Scientist: Which surface of the target does this nanobody cover?

Colleague: The target is NADH dehydrogenase [ubiquinone] 1 alpha subcomplex assembly factor 3 from Hyphomicrobiales. The binder covers a patch of strands, helix and nearby loops, with hydrophobic side chains bordered by charged ones. Every structure and outcome here is a model prediction, so experiments might show something different.

Scientist: The target sequence is MADPASAPFLPRQVPIEGYSERFFHFAGMSHAGSILALPSGIRPWSVETFAQLTTSALAPILAEAKALDLLFIGTGRDPAHLPDLQKQALRAAGLRFELMPTPSATATYNVLLGEGRRVAAALIAY

The starting binder is DVQLVESGGGLVQPGGSLRLSCAASESLFGIYLAAWYRQGPGEQRELVAVIFRSGFKDYADSVKGRFTISRDNAKNMVYLLMSNLRPEDTAVYYCNRNRDSPWGQGTQVTVSS

Here is the predicted structure of the unmutated complex.
Amino acid sequence: MADPASAPFLPRQVPIEGYSERFFHFAGMSHAGSILALPSGIRPWSVETFAQLTTSALAPILAEAKALDLLFIGTGRDPAHLPDLQKQALRAAGLRFELMPTPSATATYNVLLGEGRRVAAALIAY
Amino acid sequence: DVQLVESGGGLVQPGGSLRLSCAASESLFGIYLAAWYRQGPGEQRELVAVIFRSGFKDYADSVKGRFTISRDNAKNMVYLLMSNLRPEDTAVYYCNRNRDSPWGQGTQVTVSS
């Protein structure tokens, strides 16, 4: 059974109202560090740098792929390219994905979430 | 912050076409999402179309098949080509990066016989 410490900060997605200097702000809370905003909720993410974004780090996202059409990956400060292995894992799950710096990914997630689109965000804090 | 300035609105008959322009004050390479919104008389502002830097596009159901969003990185322009216009498309149209960025003055589109 799941460890209570692994539970999401929120059991649903909400807009991420702010990001600055490693802090994400949402639903009246602040969190320092990377987050996943998945259909099941917003939760901490262990990926602290883009180099740590392995196929195993994608597992929580892939587990919810049936509830998703589009994934926004916030790459931190700078744009980045996803290695082929990670691209293939996402494509095999039927997920379209867009990479962009974390502030841009956060804003994009908010726009599409607000329009009722089936989206998720995987946001690396920097 | 990047400034986005709208133009190209006007008066057009039902069934007509119009192309709106959105000029960016800086290079579009730093703009990962650009969007057109509209606000009709007495209505809240609604999203019409989005375009990603990758070229992926999405539309509100009410405009699918009639409107086309595009971007021209060389000219730092985002466009909205509106076809088969109807009176309900009458609105002030705004170009923006996200909901919380400052809004421009917009460009008025009036569809009237």

Numbering sequentially along each chain, without an antibody scheme, what touches what?

Colleague: The binder's CDR1 places Tyr32 and Leu33 on the target. CDR2 contributes Phe52, Ser54, Phe56, Asp58 and Tyr59, and CDR3 adds Asn98 and Arg99. Framework Leu47 rests against target Glu115, which also pairs with binder Arg99. Each design is compared with the parent, the best so far.

Scientist: Does the binder mutation Phe52Glu weaken or strengthen the association?

Colleague: It weakens it greatly in the prediction. Phe52 lies against target Leu70, Phe72, Glu98 and Thr108, and the variant has no reliable pose. A carboxylate probably suits neither the hydrophobic neighbors nor the acidic one.

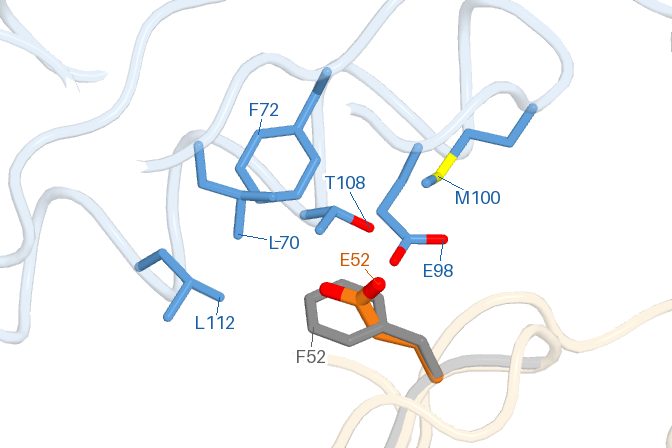
Phe52Glu overlaid on the parent's pose near target Leu70, Phe72 and Glu98, with the old side chain gray, the new orange and target residues blue. Only one of the repeated predictions is pictured each time, with dashes for its possible hydrogen bonds; a bond that most other predictions lack is treated as absent in the text.

Scientist: Is binding diminished with Tyr32Gln/Phe52Gln/Phe56Trp?

Colleague: Yes, predicted binding falls, and the docking becomes uncertain. In the parent, Tyr32 covers target Met100, Pro101 and Ser104, and Phe56 leans on target Arg96. Replacing the rings at 32 and 52 with amides plausibly costs packing, but the mutations can't be judged separately.

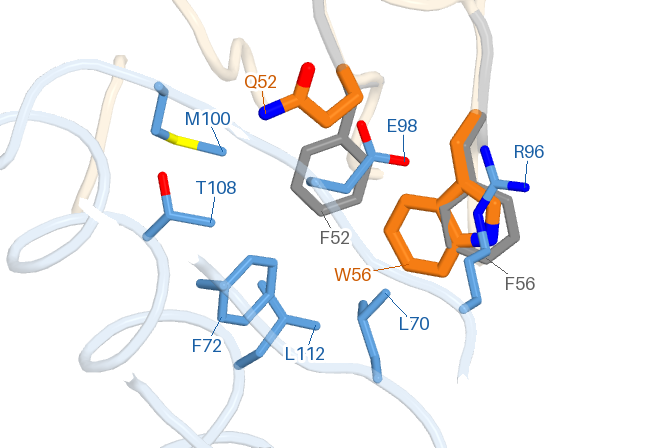
Phe52Gln and Phe56Trp overlaid on the parent's pose, with target Leu70, Phe72 and Arg96.

Scientist: Were the binder to carry Tyr32Arg/Phe56Tyr/Arg97Gln, how would it fare?

Colleague: Likely far worse than the parent, with no dependable pose. CDR3's Arg97 only grazes target Val111, while Tyr32 and Phe56 make firmer contacts. A charge beside target Met100 is one suspect, though it isn't isolated here.

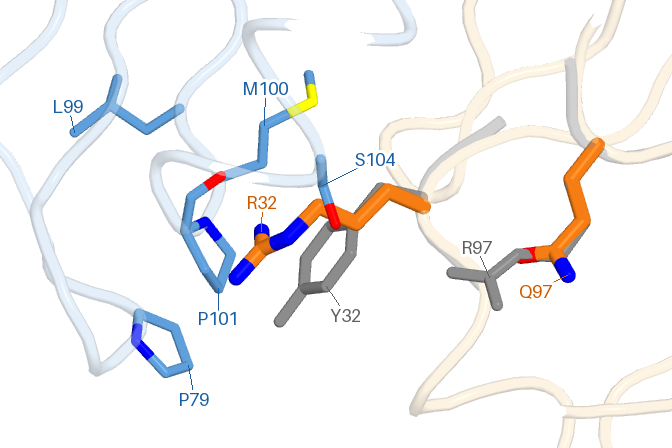
Tyr32Arg and Arg97Gln overlaid on the parent's pose, with target Met100, Pro101 and Ser104.

Scientist: Is Phe56Pro worth making?

Colleague: Probably not; binding is predicted to fall. The ring against target Arg96 is gone, and the model cannot settle on a complex. Proline removes a backbone NH and restricts the chain, which may distort CDR2 here.

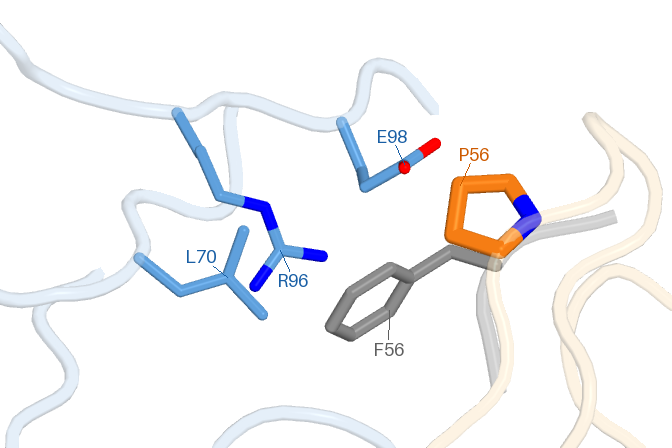
Phe56Pro with target Leu70, Arg96 and Glu98.

Scientist: Does Asn98Pro bind less well than the parent?

Colleague: No, about as well in the prediction. Binder Asn98 touches target Ala107; proline also reaches Thr108 and Val111, and binder Arg99 picks up target Ser104. The wider contact brings no clear gain, so the starting design remains the parent.

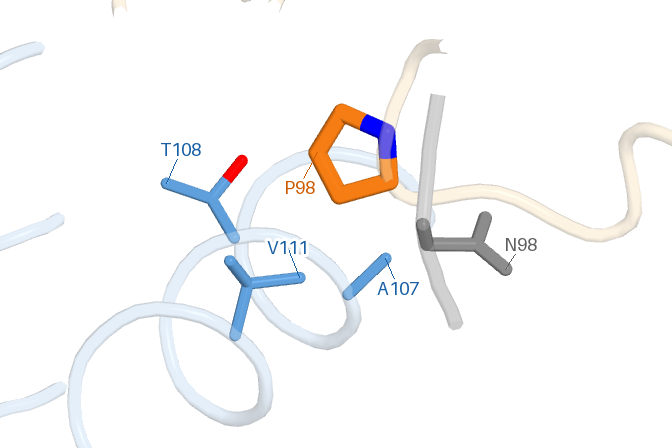
Asn98Pro with target Ala107, Thr108 and Val111.

Scientist: Does Lys57Pro weaken or strengthen the association?

Colleague: The model has it strengthening greatly, and this becomes the parent. Neither residue touches the target steadily, so contacts don't explain it. Proline might hold this stretch of CDR2 in a shape suited to binding.

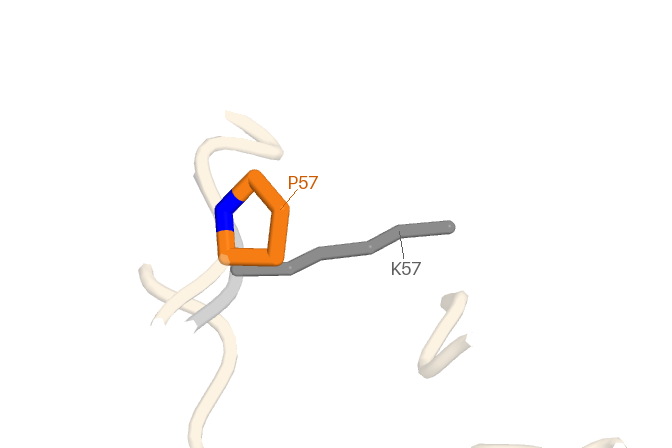
Lys57Pro, with no target residue close enough to draw.

Scientist: Is binding diminished with Asp58Tyr?

Colleague: Yes, it is predicted to drop. Asp58 forms a salt bridge with target Arg117. Tyrosine packs against that arginine, hydrogen bonds to it and reaches target Leu112, but apparently this doesn't repay the lost charge pair.

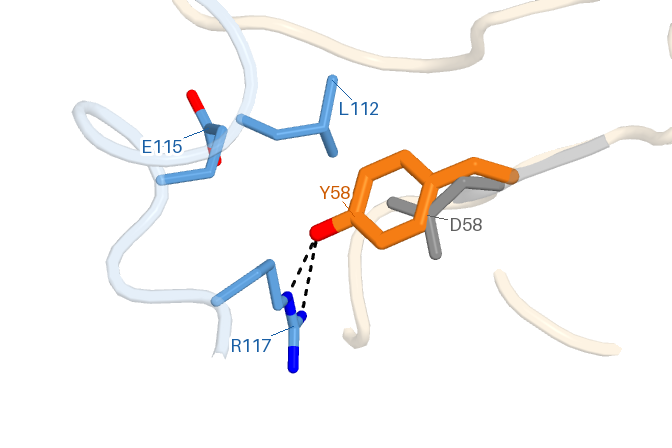
Asp58Tyr with target Leu112, Glu115 and Arg117.

Scientist: How would the binder fare with Tyr32Lys?

Colleague: Likely far worse. Tyrosine's broad face covers target Met100, Pro101 and Ser104, whereas lysine yields no trustworthy pose. This single mutation suggests that a flexible, charged chain is a poor partner for that largely nonpolar spot.

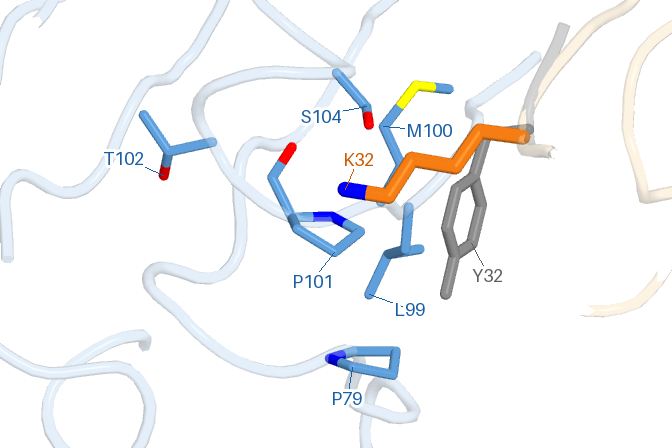
Tyr32Lys overlaid on the parent's pose, with target Met100, Pro101 and Ser104.

Scientist: What about Ser54Asp? Is it worthwhile?

Colleague: Probably not; a large loss is predicted, and the binder's placement becomes uncertain. Ser54 hydrogen bonds to target Glu98. Aspartate would replace a donor with a negative charge, probably repelling that glutamate.

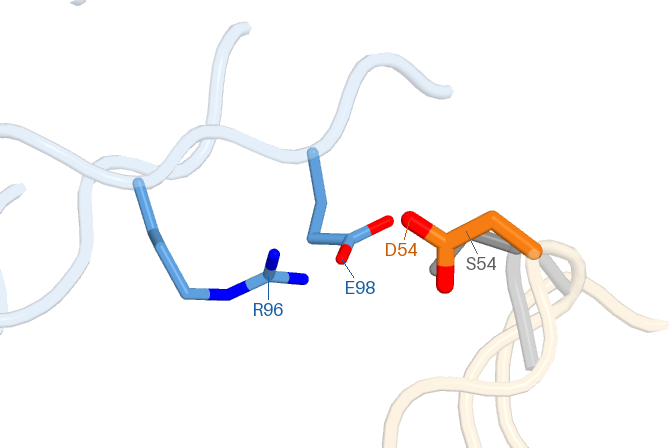
Ser54Asp overlaid on the parent's pose, with target Arg96 and Glu98.

Scientist: Does Phe56Met bind less well than the parent?

Colleague: No, it is predicted to bind better, and it is carried forward. Methionine keeps the contact with target Arg96 and adds Glu98. Target Arg96 also gains a hydrogen bond to the binder's Pro57 backbone and a salt bridge with Asp58. The slimmer side chain may let CDR2 settle closer.

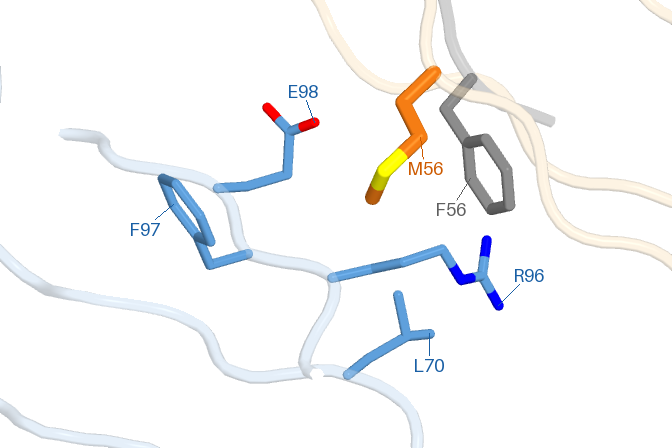
Phe56Met with target Leu70, Arg96 and Glu98.

Scientist: Does Tyr32Trp/Leu33Ile/Asp58Glu weaken or strengthen the association?

Colleague: It weakens it sharply in the model. Trp32 keeps tyrosine's partners and adds target Pro79, Ile33 still meets Thr108, and Glu58 preserves the salt bridges to Arg96 and Arg117. Binder Met56 gains target Leu70, while Pro57 loses its backbone hydrogen bond. These modest shifts don't explain so large a drop or single out a mutation.

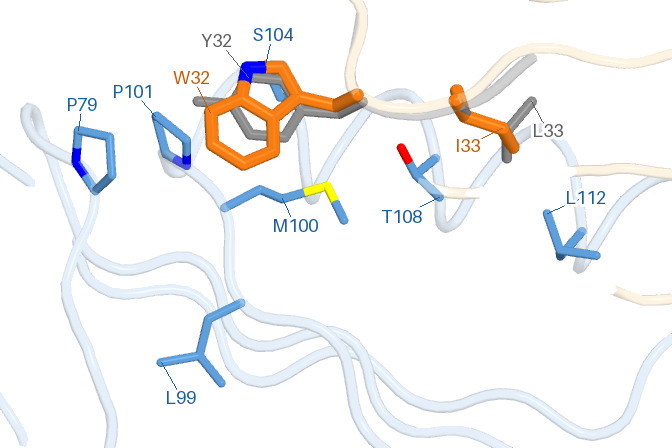
Tyr32Trp and Leu33Ile with target Pro79, Met100 and Thr108.

Scientist: On the current parent, is binding diminished with Asp58Tyr?

Colleague: Yes, greatly, by prediction. Asp58 now touches target Leu70 and pairs with both Arg96 and Arg117. Tyrosine only packs against Leu112 and Arg117. Giving up an additional salt bridge may be why the penalty is steeper this time.

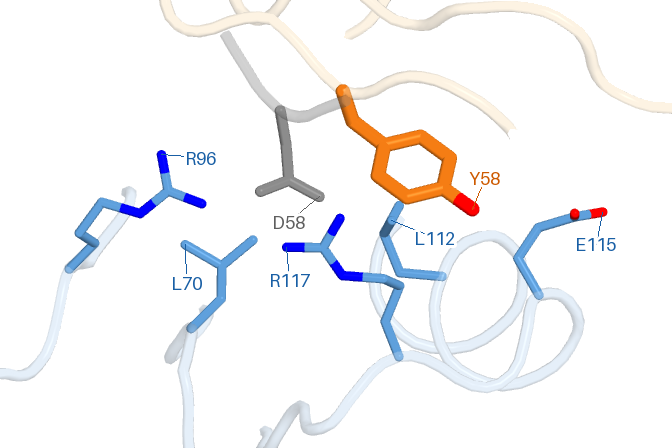
Asp58Tyr with target Arg96, Leu112 and Arg117.

Scientist: Were the binder to carry Ala34Met, how would it compare?

Colleague: It would likely be far worse. This CDR1 position has no steady target contact with either residue, yet binder Phe52 loses its contact with target Thr108. Methionine may disturb the binder's own packing and shift that ring.

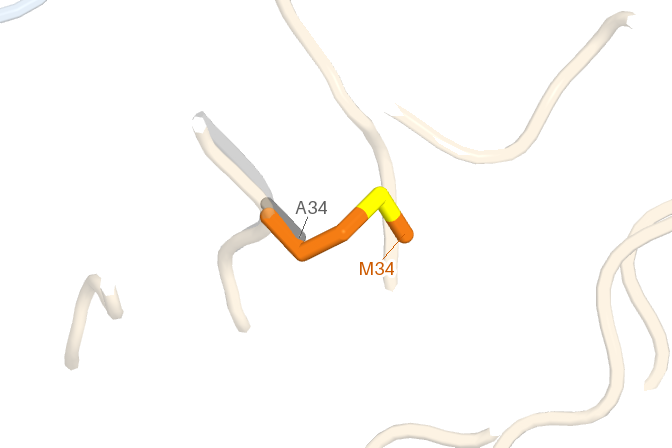
Ala34Met, with no target residue near enough to show.

Scientist: Is Tyr32Arg/Val50Trp/Arg99Leu worth making?

Colleague: Probably not; predicted binding falls steeply, and no convincing pose emerges. The design removes the Tyr32 ring, puts a bulky side chain where Val50 meets target Leu112, and gives up Arg99's salt bridge to target Glu115. Any of these could contribute.

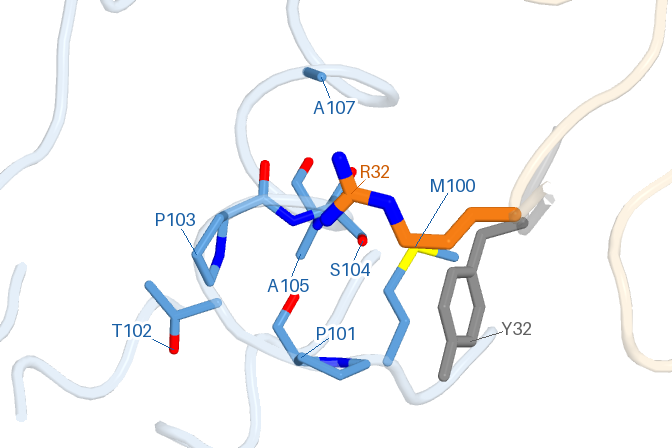
Tyr32Arg overlaid on the parent's pose, with target Met100, Pro101 and Ser104.

Scientist: Does Tyr59Arg bind less well than the parent?

Colleague: Yes, much less well in the prediction. Tyr59's backbone hydrogen bonds to target Arg117, whereas Arg59 hardly reaches it, although binder Met56 gains target Leu70. Since the bond comes from the backbone, the side chain probably acts indirectly, through local shape or repulsion between the arginines.

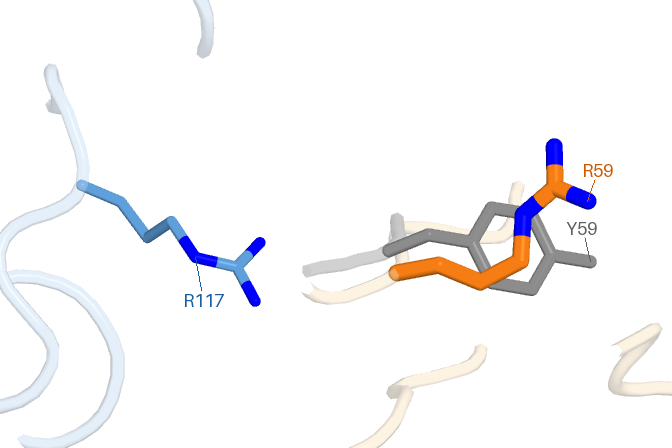
Tyr59Arg with target Arg117.

Scientist: Does Arg53Lys weaken or strengthen the association?

Colleague: It is predicted to strengthen it, so this becomes the parent. The CDR2 position stays positive and has no steady target contact before or after. The contacts leave the gain unexplained.

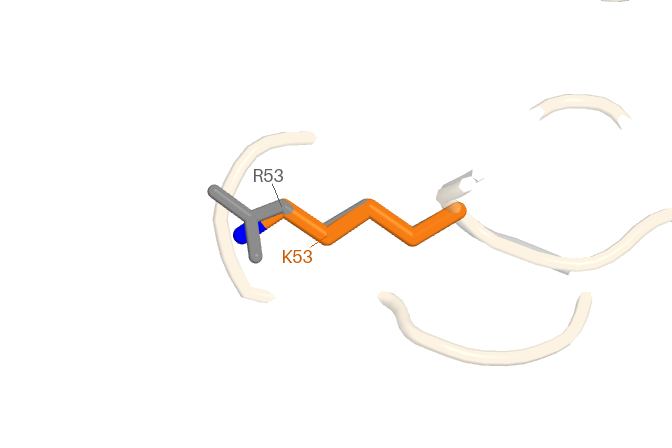
Arg53Lys, with no target residue within drawing range.

Scientist: Is binding diminished with Ala34Leu/Met56Asn/Asn98Ser?

Colleague: No, the model has it enhanced, and all three carry forward. Asn56 trades packing on target Arg96 and Glu98 for a hydrogen bond to Glu98, a natural partner for an amide donor. Binder Ser98 only brushes target Val111, where asparagine packs, and Leu34 stays off the interface. No one mutation can take the credit, but size alone seems not to explain methionine's result at 34.

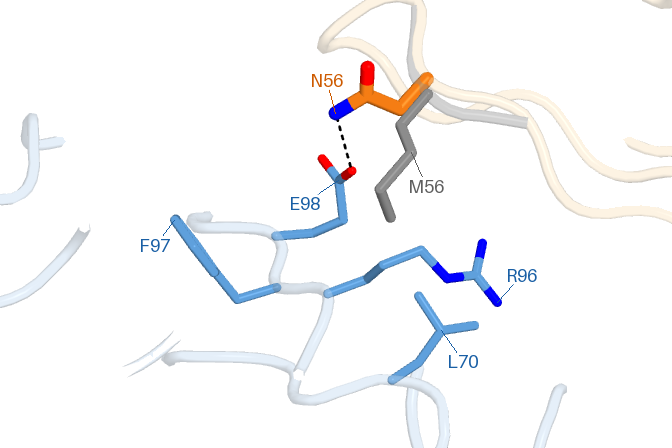
Met56Asn with target Leu70, Arg96 and Glu98.

Scientist: How would the binder fare with Leu33Ser/Pro57Ala/Tyr59Asp?

Colleague: Likely far worse, with no well-defined pose. Leu33 packs against target Thr108 and Val111, while Pro57 and Tyr59 now only skim target Arg96 and Arg117, respectively. Lost hydrophobic packing and a looser CDR2 are both plausible causes, and this design can't separate them.

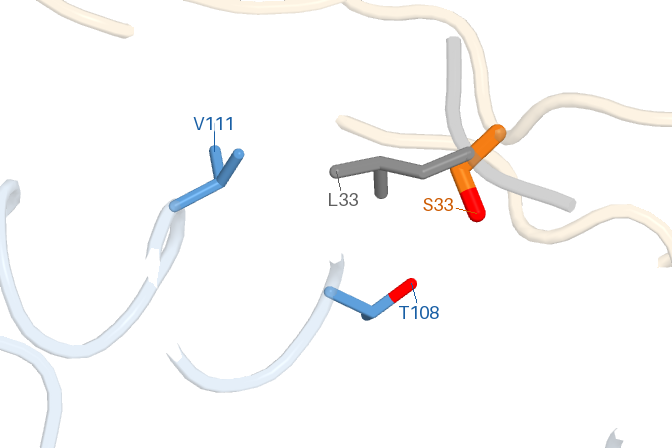
Leu33Ser overlaid on the parent's pose, with target Thr108 and Val111.

Scientist: Would Ser54Glu be worthwhile?

Colleague: Probably not; a large fall in binding is predicted. Serine's hydrogen bond to target Glu98 disappears, and glutamate scarcely touches that residue, though binder Asn56 now packs against it. As with aspartate, like charges probably repel.

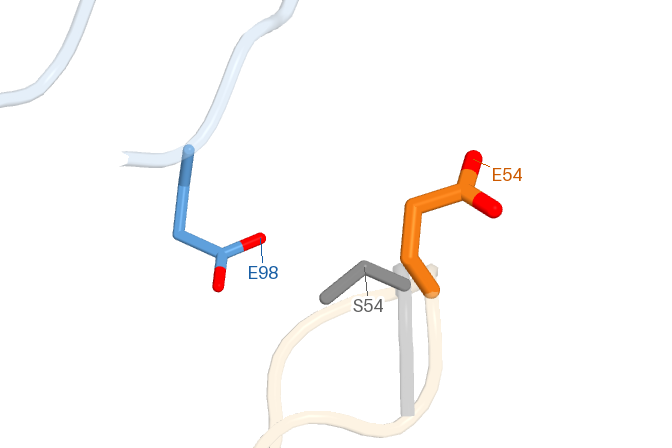
Ser54Glu with target Glu98.

Scientist: Which design is best overall?

Colleague: The one carrying Ala34Leu/Arg53Lys/Phe56Asn/Lys57Pro/Asn98Ser relative to the start. It is predicted to bind far better than the starting design, with a confidently modelled interface.

Its sequence is DVQLVESGGGLVQPGGSLRLSCAASESLFGIYLLAWYRQGPGEQRELVAVIFKSGNPDYADSVKGRFTISRDNAKNMVYLLMSNLRPEDTAVYYCNRSRDSPWGQGTQVTVSS

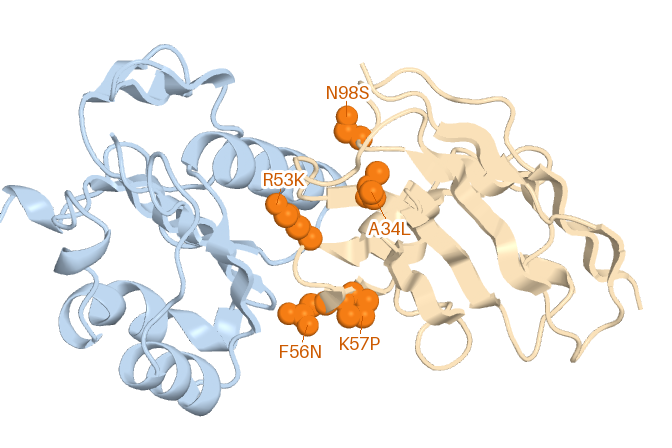
The whole final complex, with the target pale blue, the binder pale orange and side chains that differ from the start as orange spheres.

Scientist: So what does this target want from a binder?

Colleague: The predictions favor hydrophobic packing flanked by matched polar partners. Binder Phe52 supplies a ring against target Leu70, Phe72, Glu98, Thr108 and Leu112, and Tyr32 supplies another over Met100, Pro101 and Ser104. Binder Leu33 covers target Thr108 and Val111.

Around them, target Glu98 is well served by neutral hydrogen-bond donors, Ser54 and Asn56, although methionine also suits 56. Target Arg96 and Arg117 favor an acid at binder position 58, preferably the existing aspartate. Target Glu115 pairs with binder Arg99 and packs against Leu47, though neither is tested alone. Proline at 57 and lysine at 53 are favored for reasons the contacts don't reveal.

The predictions argue against lysine at 32, glutamate at 52, either acid at 54, proline at 56, methionine at 34, arginine at 59, and trading the charge at 58 for tyrosine's extra packing.